User: Which surface does this minibinder cover on its target, a HIT domain-containing protein from Actinomycetes?

Target: MWWTDEQWSELIDPARCGMCGDAHLEENEHSILVGSTEATYFRLVRNQAHAGYSVVILREHVTDLDRLDALQLNAFWHDVQRAGKAVGAAFTPRKIDYLVMGHRAPHLHCHVFPQHRDDDPLRNVDIAEGPVYLSASELDGSVAALRETWRDFA

Starting binder: MITPAEFDEEVRRIALEKTRRGESPLEVLEEIVEAARAAGEEELAEVAEDIYLSHASLDMYPPRR

In silico complex, binder last:
């Protein structure tokens, strides 16, 4: 059974939206800020079961890809592409899967989900896999590496 | 006397501290949900359960209280 009208209205309300509240923060319970542009925040996800797993989050509270105007659409996907280049350089995955989902988190975001040599190519993408959390020093190292490659592809 | 908004903030802080240490917050979040339900605090239990689900990685990002 889908969300009630009340539940859905809370999820899409910019005053209540979780990502509006914390996507700009240096860190939150889910991720660490790597960089930002006029259009997006780029964040490394704390669950590193797939090393380099990151997210690109639109700054503005827009809840569907098809509601972006041409300038926002181009800026969003340019930033996703830059994120893919940065993750590729820092983590050297075999492939990157890009996922835009929104039925539980409607604020527009794209998962940047790396696949590595040891990953199972027959498993569907599962962002819940693990979870695998890094130590503080490992996390700092991953963030620093990703910040460097993010800057390289400006 | 804790409000749902204050509880939401505290539970998220607990989860943040766990993940900063490289530890899963899932067990402590389950315990918080169970304790709130055992106390009859259904609204607080819902707050904690939403945060739990966001860490169980259902691509869920619960509304702020």
């Amino acid at each position: 059974m889908w969300w009630t009208d009340e539940q859905w209205s809370e999820l899409i309300d910019p005053a209540r939206c979780g990502m509006c509240g914390d996507a700009h923060l240096e860190e939150n319970e889910h991720s660490i800020l790597v960089g930002s542009t006029e259009a997006t925040y780029f964040r490394l996800v704390r669950n590193q079961a797939h090393a380099g797993y990151s997210v690109v989050i639109l700054r503005e509270h827009v809840t569907d890809l098809d509601r972006l105007d041409a300038l926002q659409l181009n800026a969003f996907w340019h930033d996703v592409q830059r994120a893919g280049k940065a993750v590729g350089a820092a983590f050297t995955p075999r492939k990157i899967d890009y996922l835009v989902m929104g039925h539980r988190a409607p604020h527009l975001h794209c998962h940047v989900f790396p696949q590595h040599r040891d990953d199972d190519p027959l498993r569907n993408v599962d962002i819940a896999e693990g979870p695998v959390y890094l130590s503080a020093s490992e996390l700092d190292g991953s963030v620093a590496a990703l910040r460097e490659t993010w800057r390289d592809f400006a | 006397m804790i409000t749902p908004a204050e509880f939401d903030e505290e539970v998220r802080r607990i989860a943040l501290e766990k993940t900063r240490r490289g530890e899963s917050p899932l067990e402590v979040l389950e315990e918080i949900v169970e304790a709130a339900r055992a106390a009859g605090e259904e609204e607080l239990a819902e707050v904690a359960e939403d945060i739990y689900l966001s860490h169980a990685s259902l691509d869920m990002y619960p509304p702020r209280r």

Reply: It covers mostly loops. The binder's helices meet target Glu27, Glu29, His30 and Tyr133, while its tail runs past target Arg104 and Arg16 and reaches strand residues His109 and His111 of the target. All structures and binding effects here come from computer models, not measurements. Residues belong to the binder unless marked as the target's.

User: What does A15S+L16F+M60I do in the opening round?

Reply: It is predicted to be neutral, so the starting design remains the current lead. In helix 1, Ser15 moves against target Glu29 and the larger Phe16 spreads to target Glu27 and Asn28. Ile60 meets target Arg104 as methionine did. Extra contact need not bring a gain.

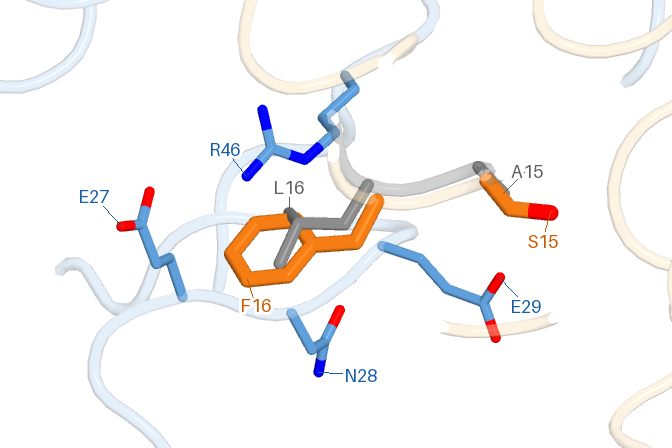
L16F and A15S near target Glu27, Asn28 and Glu29, with old side chains gray, new ones orange and target residues blue. The close-ups each come from a single predicted structure, whose polar contacts are dashed; a bond that most other predictions lack is treated as absent in the text.

User: And S24N+L58G?

Reply: Computed binding goes up, making this the current lead. Loop residue Asn24 keeps serine's contact with target Tyr133. Gly58 gives up leucine's packing against target Arg104 but retains the backbone hydrogen bond, and Tyr61 gains a backbone bond to that arginine. Glycine may let the tail settle better, though neither substitution is isolated.

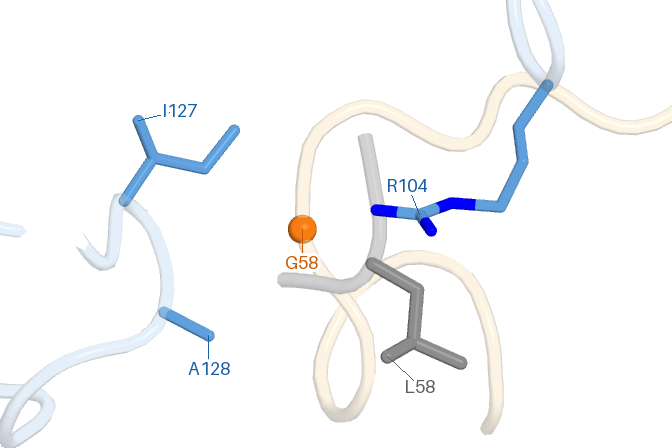
L58G beside target Arg104, Ile127 and Ala128.

User: How about P25W+I51R+S57Y?

Reply: Predicted binding is weaker. Trp25 still touches target Tyr133, Tyr57 keeps its backbone bond to target Arg104, and Arg51 adds a salt bridge to target Glu29. However, Leu16 leaves that glutamate and Tyr61 loses its new backbone bond, which may outweigh the gain.

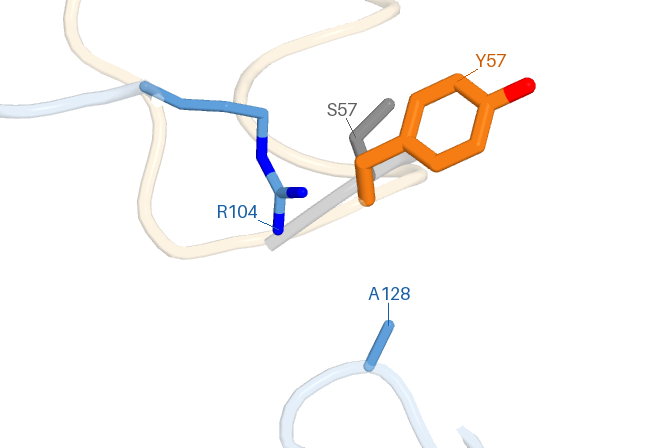
S57Y beside target Arg104 and Ala128.

User: What happens with G58L+P62G?

Reply: It is expected to reduce affinity sharply, and no reliable binding arrangement emerges. Pro62 only grazed target Arg16 and Gly18, but its ring may brace the tail. Since the starting design accommodates Leu58, losing proline is the likelier, though unproven, cause.

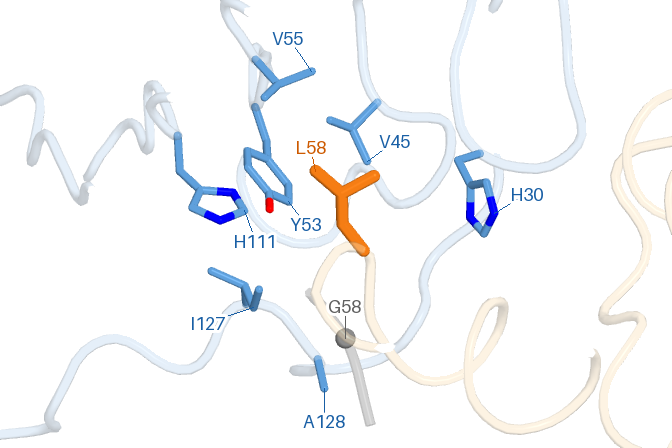
G58L with target His30, His111 and Ile127.

User: And S54L+H55E+Y61I?

Reply: This is predicted to be very harmful, leaving the binder's placement uncertain. Ser54 made little contact, but His55 hydrogen-bonded to target Glu29, and Tyr61 lay against target Met19, His30 and Ala105. Glu55 could repel the target's glutamate, while Ile61 lacks tyrosine's broad ring.

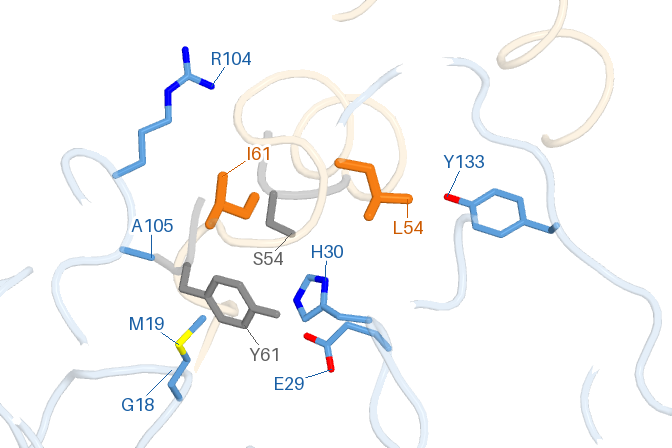
Y61I and S54L among target Met19, Glu29, His30 and Ala105.

User: What about R20A+E23L?

Reply: Computed binding goes down steeply. Ala20 in helix 1 cannot make arginine's salt bridge to target Glu27, and Tyr61 loses its backbone bond to target Arg104. Position 23 only brushes target Tyr133 either way, so the missing charge pair is the more visible explanation.

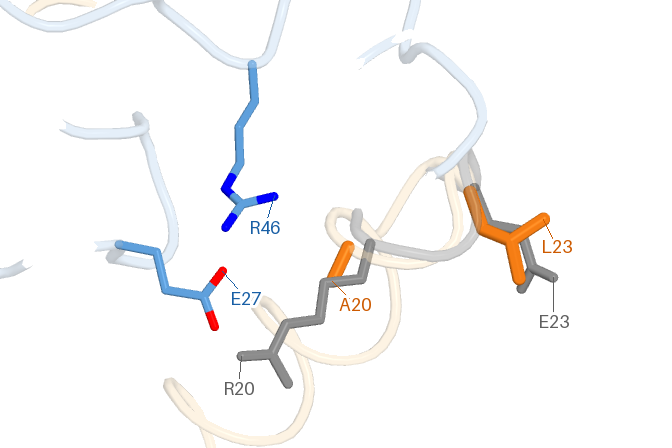
R20A and E23L with target Glu27 and Arg46.

User: How does E23L+H55N+R64L fare?

Reply: Predicted binding is far weaker, with no dependable structure to inspect. The substitutions remove the His55 ring that lay against target Glu29 and His30, and the Arg64 charge that paired with target Asp22. Either could matter, as could Leu23.

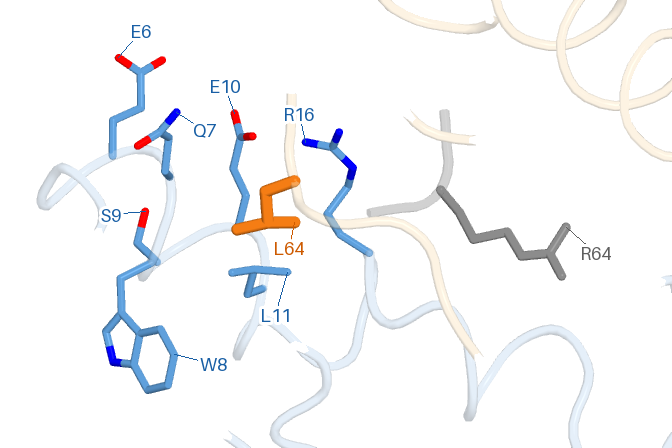
R64L, overlaid on the earlier design's pose, near target Glu10, Leu11 and Arg16.

User: And T19V+E49R?

Reply: This pair is expected to enhance affinity and joins the current lead. Valine replaces threonine's hydroxyl with a methyl, keeping contact with target Arg46 and Tyr133 and adding target Glu29. It may suit the nonpolar parts of those side chains. Arg49 in helix 3 has no persistent contact, but could contribute through charge.

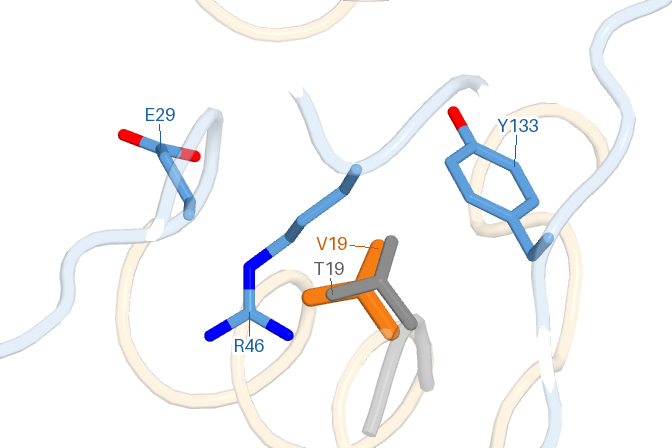
T19V among target Glu29, Arg46 and Tyr133.

User: What does R20K+N24Y do?

Reply: It is predicted to be strongly deleterious, and the binder cannot be placed with confidence. Lysine keeps the charge but may not reproduce arginine's bridge to target Glu27. Alternatively, tyrosine may be too bulky where Asn24 met target Tyr133.

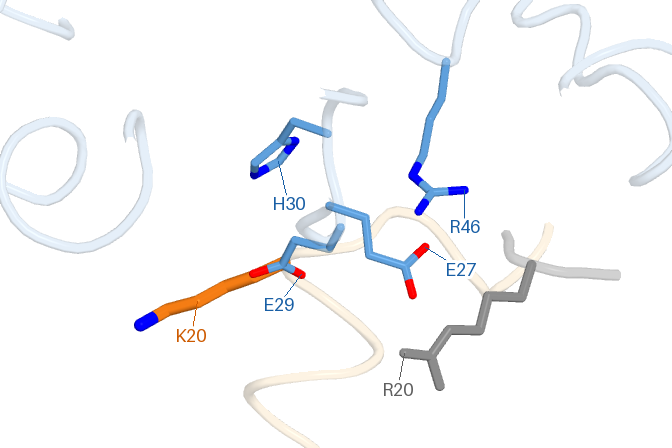
R20K, overlaid on the earlier design's pose, near target Glu27 and Arg46.

User: How about I51R+R64D?

Reply: Computed binding goes down. Arg51 again bridges to target Glu29, which isoleucine hardly reached, while Arg12 loses its packing there, suggesting competition for one partner. Asp64 preserves the backbone bonds to target Arg16 but loses contact with target Gly18.

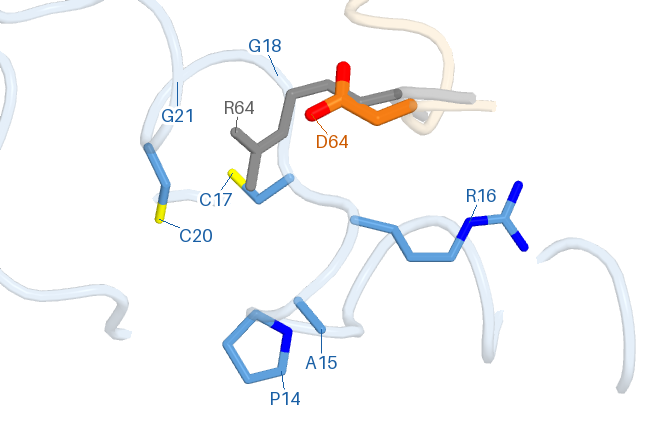
R64D beside target Arg16, Cys17 and Gly18.

User: And A15V+L16A?

Reply: Predicted binding is much weaker. Val15 stays marginal, and Ala16 no longer reaches target Glu29 as leucine did. Val19 also loses that glutamate and Asn24 loses target Tyr133, so leucine's bulk may help seat this region.

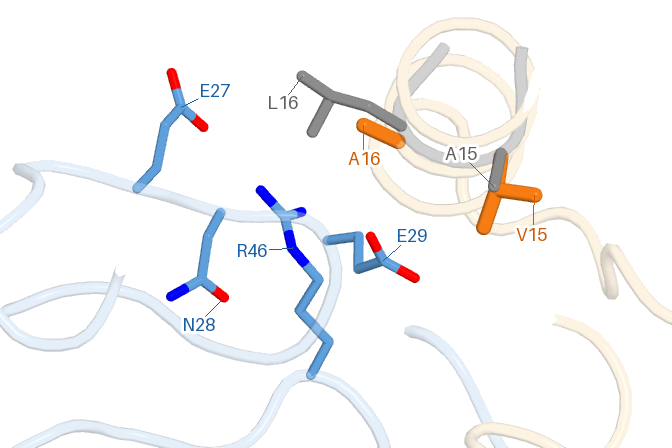
L16A and A15V near target Glu27, Asn28 and Glu29.

User: What happens with V19T+N24D?

Reply: This is predicted to be harmful. Restoring threonine removes the packing against target Glu29, consistent with a preference for valine. Asp24 still touches target Tyr133, but its added charge could share the blame.

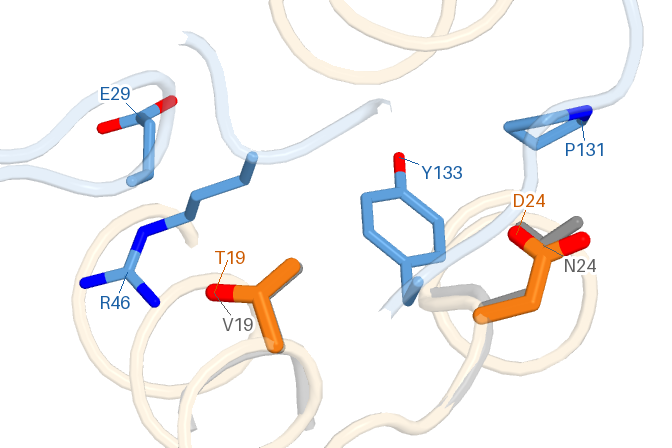
V19T and N24D with target Glu29, Arg46 and Tyr133.

User: What about E46K+S57T+R65H?

Reply: It is predicted to be beneficial and becomes the current lead. At the end of helix 3, Thr57 rests against target Arg104, perhaps through its extra methyl, where serine made a backbone bond. Lys46 has no lasting contact and His65 only skims target Arg16. Any of these substitutions could contribute.

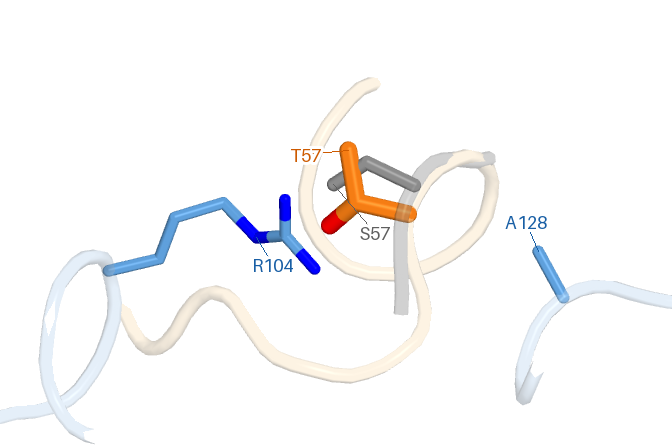
S57T beside target Arg104 and Ala128.

User: And R12N+E23V?

Reply: Computed binding goes down a long way. Short, neutral Asn12 loses arginine's salt bridge and packing with target Glu29, which also loses its Val19 contact and His55 hydrogen bond. Arg12 may organize this cluster, although the peripheral Val23 could also be responsible.

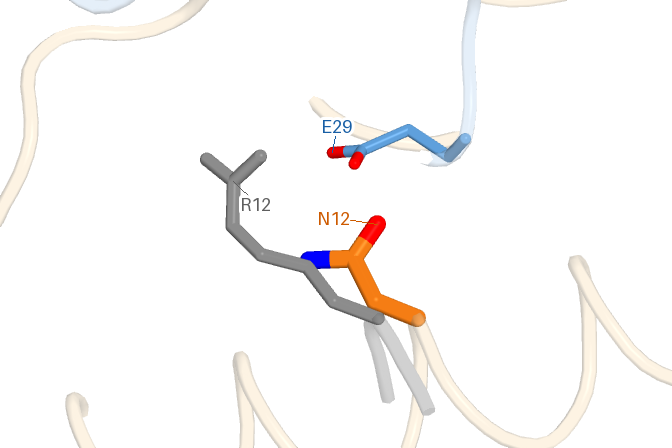
R12N beside target Glu29.

User: How does V19P+E23N fare?

Reply: It is expected to reduce affinity greatly, and yields no trustworthy placement. Val19 sat against target Glu29, Arg46 and Tyr133. Proline lacks a backbone hydrogen-bond donor and may distort helix 1 there, while Asn23 may alter the following loop.

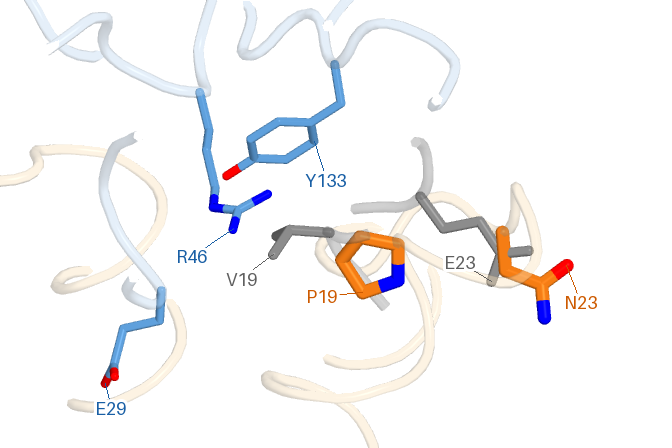
V19P and E23N with target Glu29, Arg46 and Tyr133.

User: What does L16Y+E23G do?

Reply: Predicted binding is far weaker. Leu16 makes only glancing contact in the current lead, whereas Tyr16 hydrogen-bonds to target Glu27 and presses against target Asn28 and Glu29. Yet Val19 and His55 lose contacts around target Glu29 and His30. The ring may displace them, or Gly23 may loosen the loop.

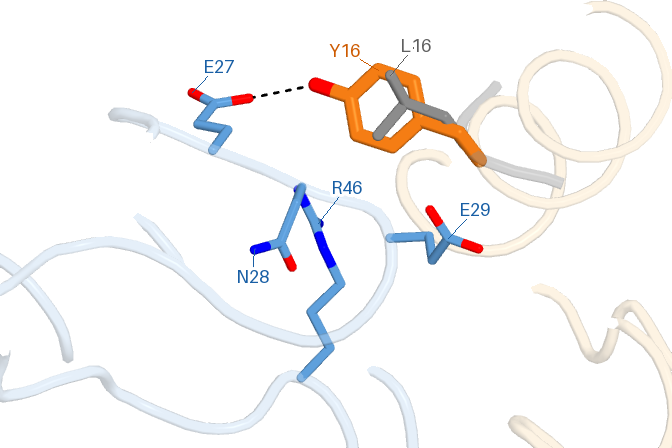
L16Y near target Glu27, Asn28 and Glu29.

User: And L16M+A56M+D59N?

Reply: The combination is predicted to be highly deleterious. In the tail, Asp59 hydrogen-bonded to target His109 and His111, but Asn59 turns to target Arg104, suggesting that the histidines prefer a carboxylate. Met56 remains peripheral. Met16 gains packing while Asn24 and Pro25 leave target Tyr133, so the damage may have several sources.

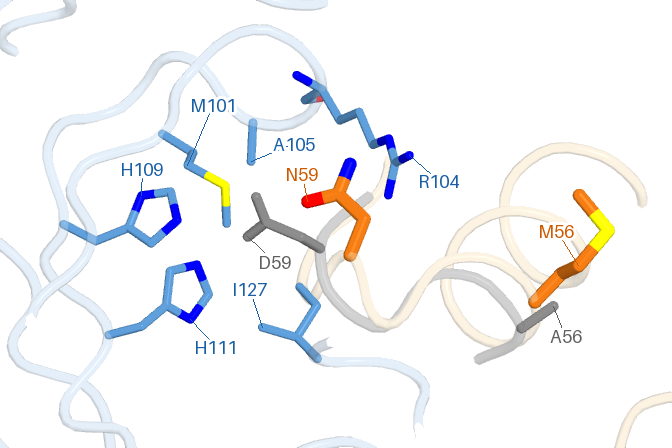
D59N and A56M with target Arg104, His109 and His111.

User: How about L16H+D59P?

Reply: Computed binding goes down sharply. His16 gains hydrogen bonds to target Glu27 and Arg46, but Pro59 lies against target His30 and lacks aspartate's bonds to target His109 and His111. The new bonds apparently cannot compensate.

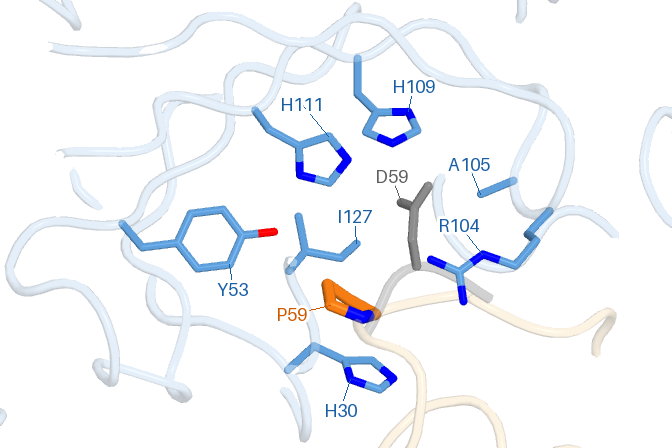
D59P with target His30, His109 and His111.

User: What happens with D59K+M60E?

Reply: Predicted binding is much weaker, and the binder shifts. Lys59 abandons target His109 and His111 for target His30, plausibly because it is longer and oppositely charged. Glu60 keeps methionine's contact with target Arg104 and adds target Ile127, while Tyr61 leaves target Ala105.

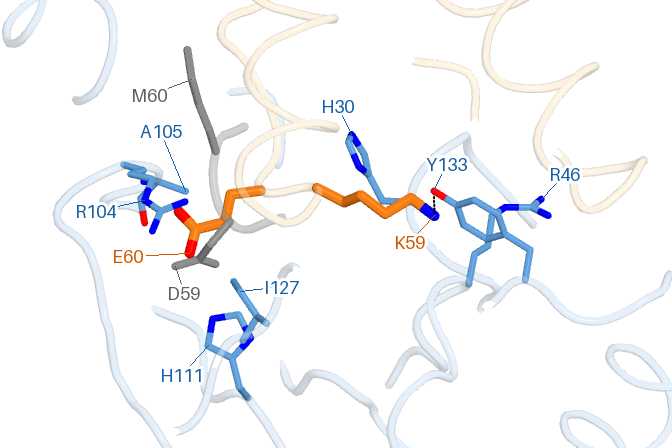
D59K and M60E near target His30, Arg104 and Ile127, with the old binder overlaid on the new pose.

User: Which design comes out best overall?

Reply: The one carrying T19V+S24N+E46K+E49R+S57T+L58G+R65H. Its predicted binding is far stronger than the starting design's, and its interface is modelled with confidence.

Final binder: MITPAEFDEEVRRIALEKVRRGENPLEVLEEIVEAARAAGEEELAKVARDIYLSHATGDMYPPRH

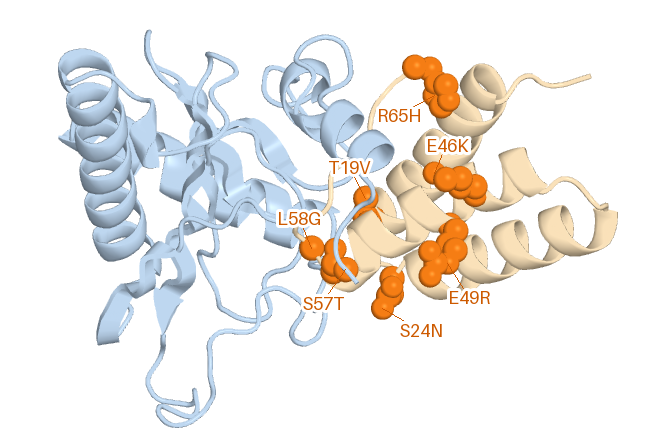
The final complex, with the target pale blue, the binder pale orange and side chains that differ from the start as orange spheres.

User: What does this target want from a binder?

Reply: The predictions favor Arg12 and Arg20 opposite target Glu29 and Glu27, respectively, with His55 hydrogen-bonding to target Glu29. Nearby they favor moderate nonpolar side chains, Leu16 and Val19, and compact Asn24 and Pro25 against target Tyr133.

Toward the tail, they favor Thr57 and Met60 against target Arg104, a flexible Gly58, and the Asp59 carboxylate at target His109 and His111. Aromatic Tyr61 covers target Met19 and His30, while Pro63 and the Arg64 backbone hold target Arg16.

They disfavor removing those salt bridges or Asp59, putting proline at position 19, and crowding target Glu29 with Arg51. Every variant replacing Glu23 also fares badly, which its slight contact does not explain. Because each round combines substitutions, these preferences for individual positions remain inferences.